# Tuning a nanobody against small ribosomal subunit protein uS11

The target is small ribosomal subunit protein uS11.

Target sequence: MFMIKKKKNKNKFKKNINLGIAHIHTTFNNTILTITDLQGNTITWSSAGSLGFKGSRKSTPFAAQIASSTAAKAALEHGMLKVEVFIKGPGAGREASIRSLQASGLEITSIRDVTTVPHNGCRPPKRPRG

Starting nanobody, numbered sequentially rather than by an antibody scheme: QVQLQESGGGLVQPGSSLRLSCAASGFDIEDYFIHWVRQAPGKGPEWVSSINVAFGITNYATSVKGRFSISRDNPSKTLYLQMNSLRPEDSAVYYCARARPGYLAGSPDAFDYRGQGTQVTVSS

Backbone model:
Amino acid sequence: MFMIKKKKNKNKFKKNINLGIAHIHTTFNNTILTITDLQGNTITWSSAGSLGFKGSRKSTPFAAQIASSTAAKAALEHGMLKVEVFIKGPGAGREASIRSLQASGLEITSIRDVTTVPHNGCRPPKRPRG
Amino acid sequence: QVQLQESGGGLVQPGSSLRLSCAASGFDIEDYFIHWVRQAPGKGPEWVSSINVAFGITNYATSVKGRFSISRDNPSKTLYLQMNSLRPEDSAVYYCARARPGYLAGSPDAFDYRGQGTQVTVSS
């Protein structure tokens, strides 16, 4: 195993990372949890598939729970206390992920669904009118 | 059973382009962040780029942003690093490496597998 960065003195440098962003990305095939600082730099991550779940089990609430707790524990070790939650995508694991972050000890300060539009609306774009 | 194999390196002139390949086997690359890391002789390793292929999340080191592009071909389990406008300072052995879930970025245990590397030499 090799390091790609110089090791930091964690105690002397870590003062501004008590609030971060938990990005919950779900699909019908997987759940990926990424925890970043407020600037978007990745602090830690996990996914259902990387933890051994296979096939449709990667998108279950249980897999989401395990992926979320794995990432949350690492973030807590980094000194993070609070997260804003950004959720993207469909899937049965959305609520389980949020509950798991909280149960692991992170305080959730807000929850935002950032799933991009359009989700295929039934109506065409509004026409200009006079 | 997890394997990563880099290819596509070579000797080129400054300003040239190369495309590196990373062939992955034994795991589903959609489940992971995969990184390119490079190491010049006598230097420590330097992070270059990362991708999570399932969600299209890409990141680049400041030294390569705008010149390098990471991409993927999931059916063949292959990742690519397109390197344009190459400079002598880009000369290094390039490795692809799999990120370990649940570990802090920058820690000594952040990667669990890498390939053997492919040499890129940029000289006039």

All structures and binding effects here are computed, not measured.

## 1. Tyr32 to Trp, Gly102 to Tyr

The predicted effect of changing the nanobody's Tyr32 to Trp and Gly102 to Tyr is that binding gets much weaker than in the starting design, our first reference. In the reference, CDR1's Tyr32 rests against target Trp45 and Ser50, while CDR3's Gly102 hydrogen-bonds to that tryptophan, backbone to backbone. Such a close approach may leave little room for a side chain at 102. The variant cannot be placed reliably, though, so crowding is only an inference.

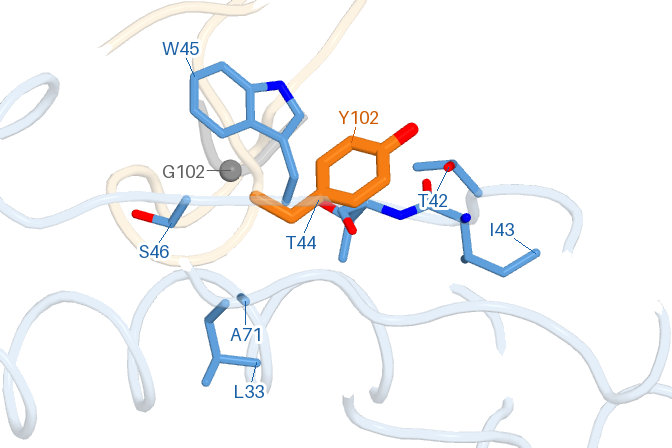
Gly102 to Tyr, overlaid on the reference pose near target Thr44, Trp45 and Ser46, with the old side chain gray, the new one orange and target residues blue. The close-ups each come from a single predicted structure, whose polar contacts are dashed; a bond that most other predictions lack is treated as absent in the text.

## 2. Ala99 to Ile, Pro108 to Leu

For Ala99 to Ile with Pro108 to Leu, both in CDR3, the prediction is strongly unfavorable. The reference has Ala99 against target Trp45 and Pro108 against target Met3. No dependable binding geometry emerges for the variant. A branched isoleucine may be too bulky beside the tryptophan, or losing the proline may loosen the loop.

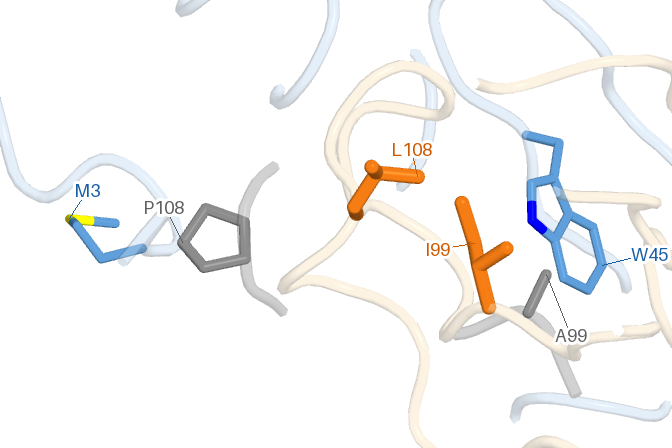
Ala99 to Ile and Pro108 to Leu, with target Met3 and Trp45.

## 3. Gly102 to Val, Ser107 to Tyr

Gly102 to Val plus Ser107 to Tyr is predicted to be very unfavorable for binding. Of these CDR3 residues, Ser107 has no consistent target contact, whereas Gly102 pairs with the target's backbone. The variant's placement is again uncertain. Two different replacements suggest that position 102 needs glycine's small size or flexibility, although neither is tested alone.

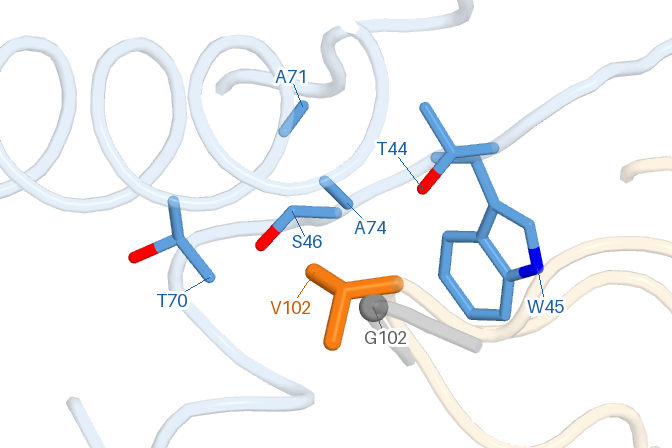
Gly102 to Val, with target residues including Thr44, Trp45 and Ala71.

## 4. Pro101 to Tyr, Pro108 to Leu, Asp109 to Tyr

When Pro101 to Tyr, Pro108 to Leu and Asp109 to Tyr are introduced in CDR3, the modelled complex is far weaker. Pro101 nestles among target Trp45, Ser46, Ser50 and Leu51, while Pro108 meets target Met3 and Asp109 only grazes target Met1. Tyrosine plausibly overfills the space around 101, but without a trustworthy pose the cause stays open.

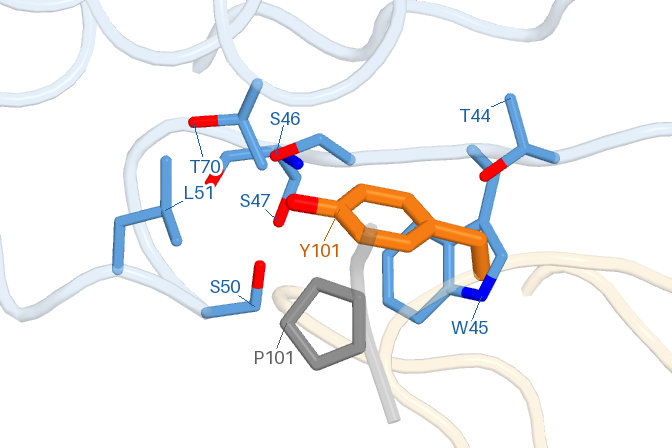
Pro101 to Tyr, overlaid on the reference pose among target Trp45, Ser46, Ser50 and Leu51.

## 5. Tyr32 to Ser, Phe33 to Ile

The variant with Tyr32 to Ser and Phe33 to Ile in CDR1 is expected to bind much less tightly than the reference. Ile33 still meets target Trp45, but little Ser32 hardly reaches that ring and gives up target Ser50. Binder Asp28 and Asp31 also lose their salt bridges to target Lys58. A new contact between binder Ile57 and target His23 apparently cannot make up for this.

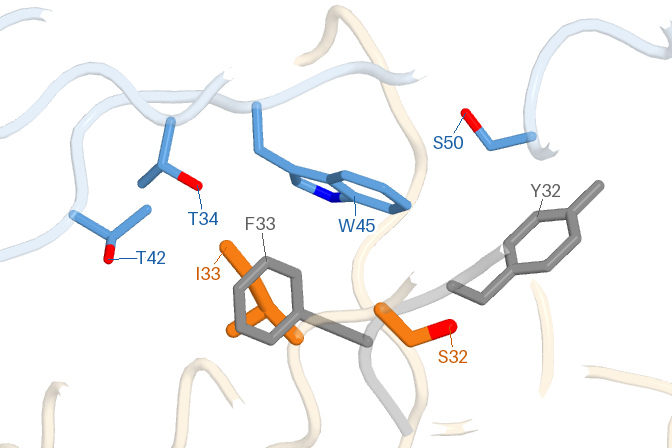
Tyr32 to Ser and Phe33 to Ile, with target Thr34, Thr42, Trp45 and Ser50.

## 6. Asp31 to Glu, Arg100 to Val

Here is the call for Asp31 to Glu with Arg100 to Val: predicted binding is sharply down. CDR1's Asp31 hydrogen-bonds to target Asn30, makes a backbone hydrogen bond to target Ser47, touches target Gly49 and pairs with target Lys58. CDR3's Arg100 merely brushes target Trp45. Glutamate keeps the charge, but its extra length may spoil the fit. The variant has no reliable pose to check this against.

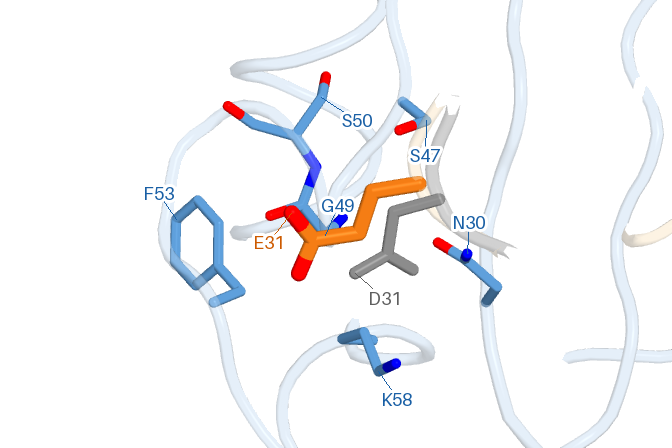
Asp31 to Glu, overlaid on the reference pose near target Asn30, Ser47, Gly49 and Lys58.

## 7. Asp31 to Tyr, Phe33 to Ala

The predicted effect of Asp31 to Tyr with Phe33 to Ala is that binding gets much weaker. Tyr31 hydrogen-bonds to target Lys58, but a neutral ring cannot form a salt bridge, and binder Asp28 loses its bridge too. Ala33 still touches target Trp45. The nanobody shifts, picking up contacts with target His23, Thr34 and Gly40, which seem a poor trade for the charge pairing and the phenyl ring.

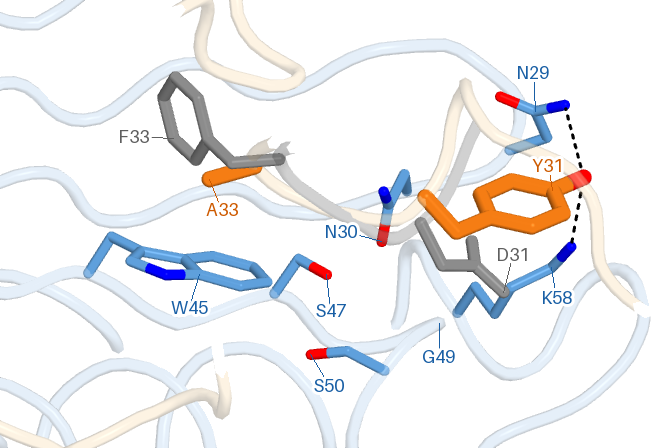
Asp31 to Tyr and Phe33 to Ala, with target residues including Asn30, Trp45 and Lys58.

## 8. Tyr32 to Phe, Ala105 to Val

For Tyr32 to Phe with Ala105 to Val, the prediction is favorable. Phe32 keeps the packing against target Trp45 and Ser50, so the hydroxyl looks dispensable. In CDR3, Val105 retains the backbone pairing with target Ile43 and adds packing against that residue and target Thr42, as suits a larger nonpolar side chain. In CDR2, Asn59 gains hydrogen bonds to target Thr42, and Ile57 reaches target His25. Neither substitution can be credited alone, and both enter the new reference.

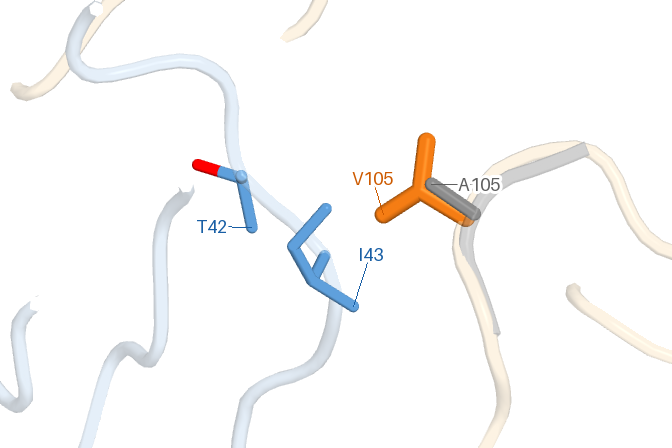
Ala105 to Val beside target Thr42 and Ile43.

## 9. Phe33 to Val, Tyr103 to Ala

Phe33 to Val with Tyr103 to Ala is computed to be highly unfavorable for binding. In the current reference, Phe33 spans target Thr34, Thr42 and Trp45. Valine reaches only the tryptophan, and the nanobody moves. CDR3 position 103 keeps its backbone hydrogen bond to target Thr44, making the lost ring at 33 the likelier cause.

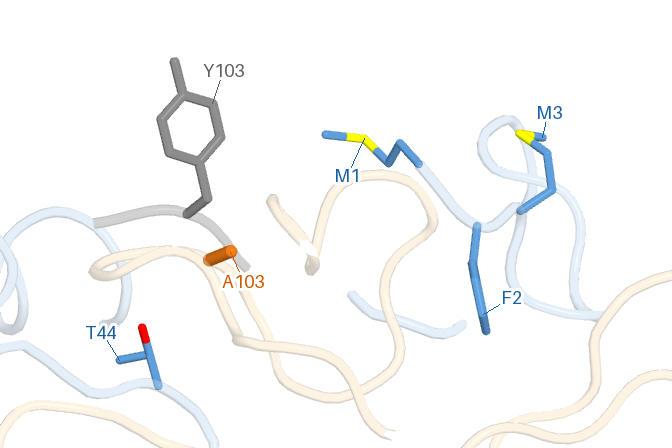
Tyr103 to Ala, with target Met1, Phe2, Met3 and Thr44.

## 10. Phe55 to Leu, Tyr103 to Gly, Pro108 to Val

When Phe55 to Leu, Tyr103 to Gly and Pro108 to Val are introduced, the modelled complex is tighter, and all three join the reference. CDR2's Leu55 holds on to target His25 and Ile32 but drops target Thr27. Gly103 preserves the backbone bond to target Thr44, which needs no side chain. Position 108 has no persistent contact before or after, and binder Ile57 leaves target His25. These contacts don't explain the gain.

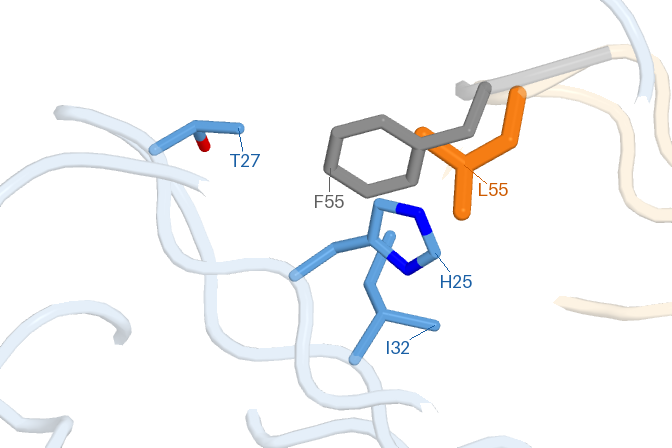
Phe55 to Leu, with target His25, Thr27 and Ile32.

## 11. Phe32 to Met, Leu55 to Gln, Arg100 to Gly

The variant with Phe32 to Met, Leu55 to Gln and Arg100 to Gly is predicted to bind far less tightly than the reference. Met32 and Gln55 keep their predecessors' packing partners, and Gln55 even adds a hydrogen bond to target Thr34. However, Gly100 lacks the backbone bond that Arg100 makes to target Trp45 in this reference, and binder Ala99 and Pro101 stop packing against that tryptophan. Glycine may slacken CDR3, at a cost that new contacts elsewhere do not repay.

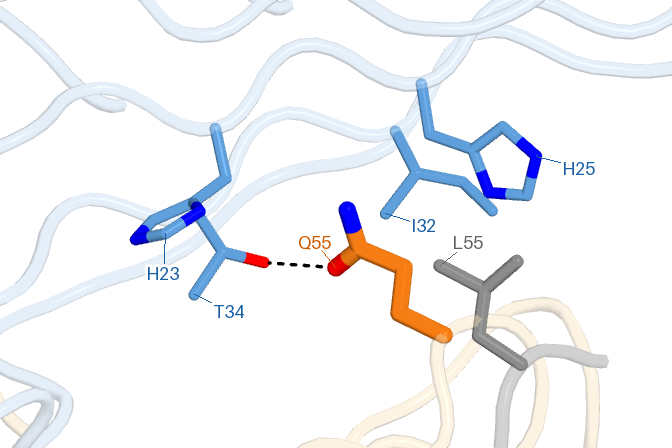
Leu55 to Gln, with target His23, His25, Ile32 and Thr34.

## 12. Ala99 to Gly, Leu104 to Ile

Here is the call for Ala99 to Gly with Leu104 to Ile: predicted binding is up, and this variant becomes the reference. In CDR3, Ile104 lies against target helix residues Ala74 and His78, as leucine does. Gly99 only skims target Trp45, and binder Arg100 loses its backbone bond there. Better shape matching or reduced loop strain is possible, but the contacts reveal no clear reason.

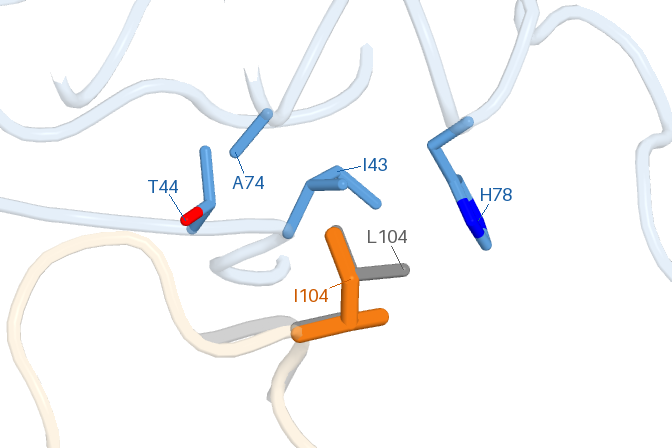
Leu104 to Ile, with target Ile43, Thr44, Ala74 and His78.

## 13. Asp31 to Leu, Gly99 to His

The expected effect of Asp31 to Leu with Gly99 to His is that binding gets far weaker. Leucine cannot reproduce aspartate's polar contacts with target Asn30 and Lys58, and histidine may crowd target Trp45, as suspected for isoleucine in trial 2. Both ideas are tentative because the variant finds no convincing placement.

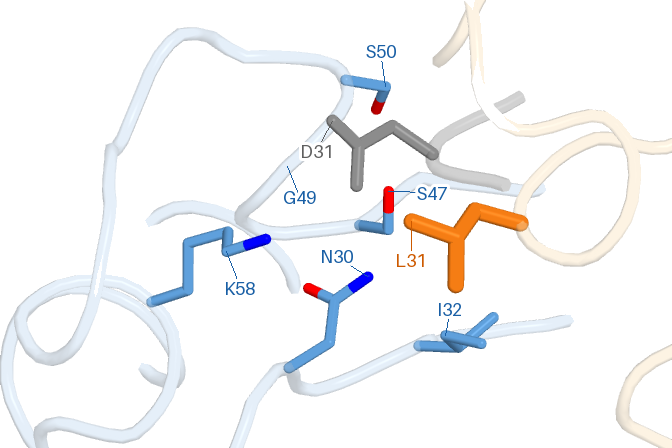
Asp31 to Leu, with target residues including Asn30, Ser47 and Lys58.

## 14. Asp31 to Pro, Arg100 to His

For Asp31 to Pro with Arg100 to His, the prediction is unfavorable, though less severely than in the previous trial. Pro31 keeps the backbone bond to target Ser47 and sits against target Gly49 and Ser50. The hydrogen bond to target Asn30 disappears, as do the salt bridges from binder positions 28 and 31 to target Lys58. His100, like arginine, scarcely meets target Trp45, so the lost polar contacts are the likelier explanation.

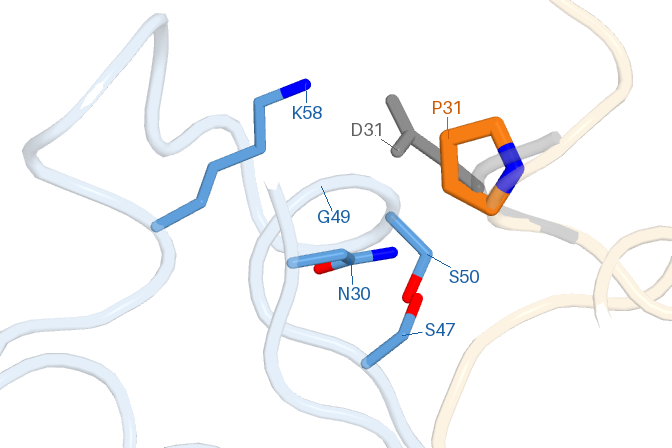
Asp31 to Pro, with target Asn30, Ser47, Gly49, Ser50 and Lys58.

## 15. Asp31 to Lys, Phe32 to Tyr

Asp31 to Lys with Phe32 to Tyr is predicted to be very unfavorable for binding. Tyr32 has the same packing partners as phenylalanine. Lys31 retains contact with target Ser47 and Gly49 but loses target Asn30 and Lys58, and binder Asp28's salt bridge goes too. Repulsion between the two lysines plausibly adds to the loss.

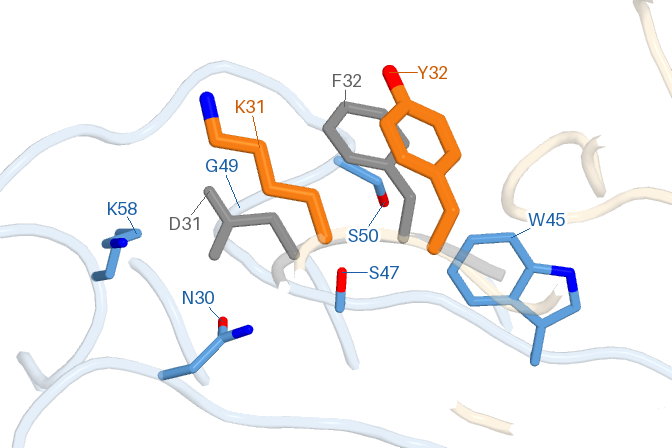
Asp31 to Lys and Phe32 to Tyr, with target residues including Asn30, Trp45 and Lys58.

## What this target wants from a binder

The best design comes from trial 12, with a confidently modelled interface and much better predicted binding than the start. It carries Tyr32 to Phe, Phe55 to Leu, Ala99 to Gly, Tyr103 to Gly, Leu104 to Ile, Ala105 to Val and Pro108 to Val.

Final sequence: QVQLQESGGGLVQPGSSLRLSCAASGFDIEDFFIHWVRQAPGKGPEWVSSINVALGITNYATSVKGRFSISRDNPSKTLYLQMNSLRPEDSAVYYCARGRPGGIVGSVDAFDYRGQGTQVTVSS

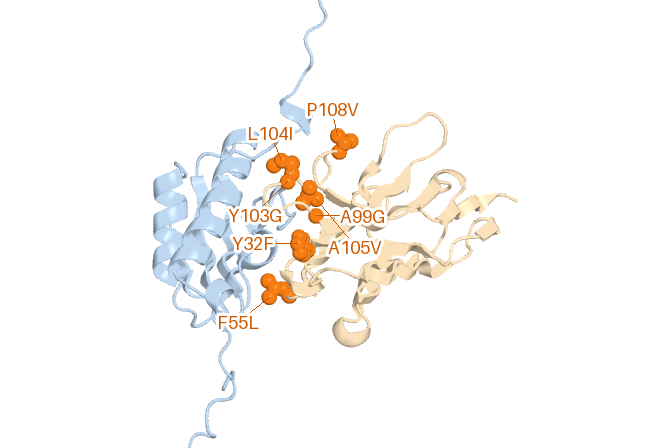
The whole final complex, with the target pale blue, the binder pale orange and side chains that differ from the start as orange spheres.

Every trial combines substitutions, so preferences at single positions are inferred. In CDR1, the predictions favor aspartates at 28 and 31 facing target Lys58, and phenylalanines at 32 and 33 against target Trp45. In CDR2, they favor nonpolar Leu55 beside target His25 and Ile32, with Asn59 hydrogen-bonding to target Thr42.

In CDR3, they favor a backbone that hydrogen-bonds along the target strand from Ile43 to Trp45, with a small residue at 99, proline at 101 and glycine at 102. Position 103 can do without a side chain. Branched nonpolar residues suit 104, against target Ala74 and His78, and 105, against target Thr42 and Ile43.

The predictions argue against replacing binder Asp31, even with glutamate, removing the rings at 32 or 33, or adding bulk at 99, 101 or 102. Binder Arg100 also looks worth keeping, since every variant lacking it is predicted to bind more weakly.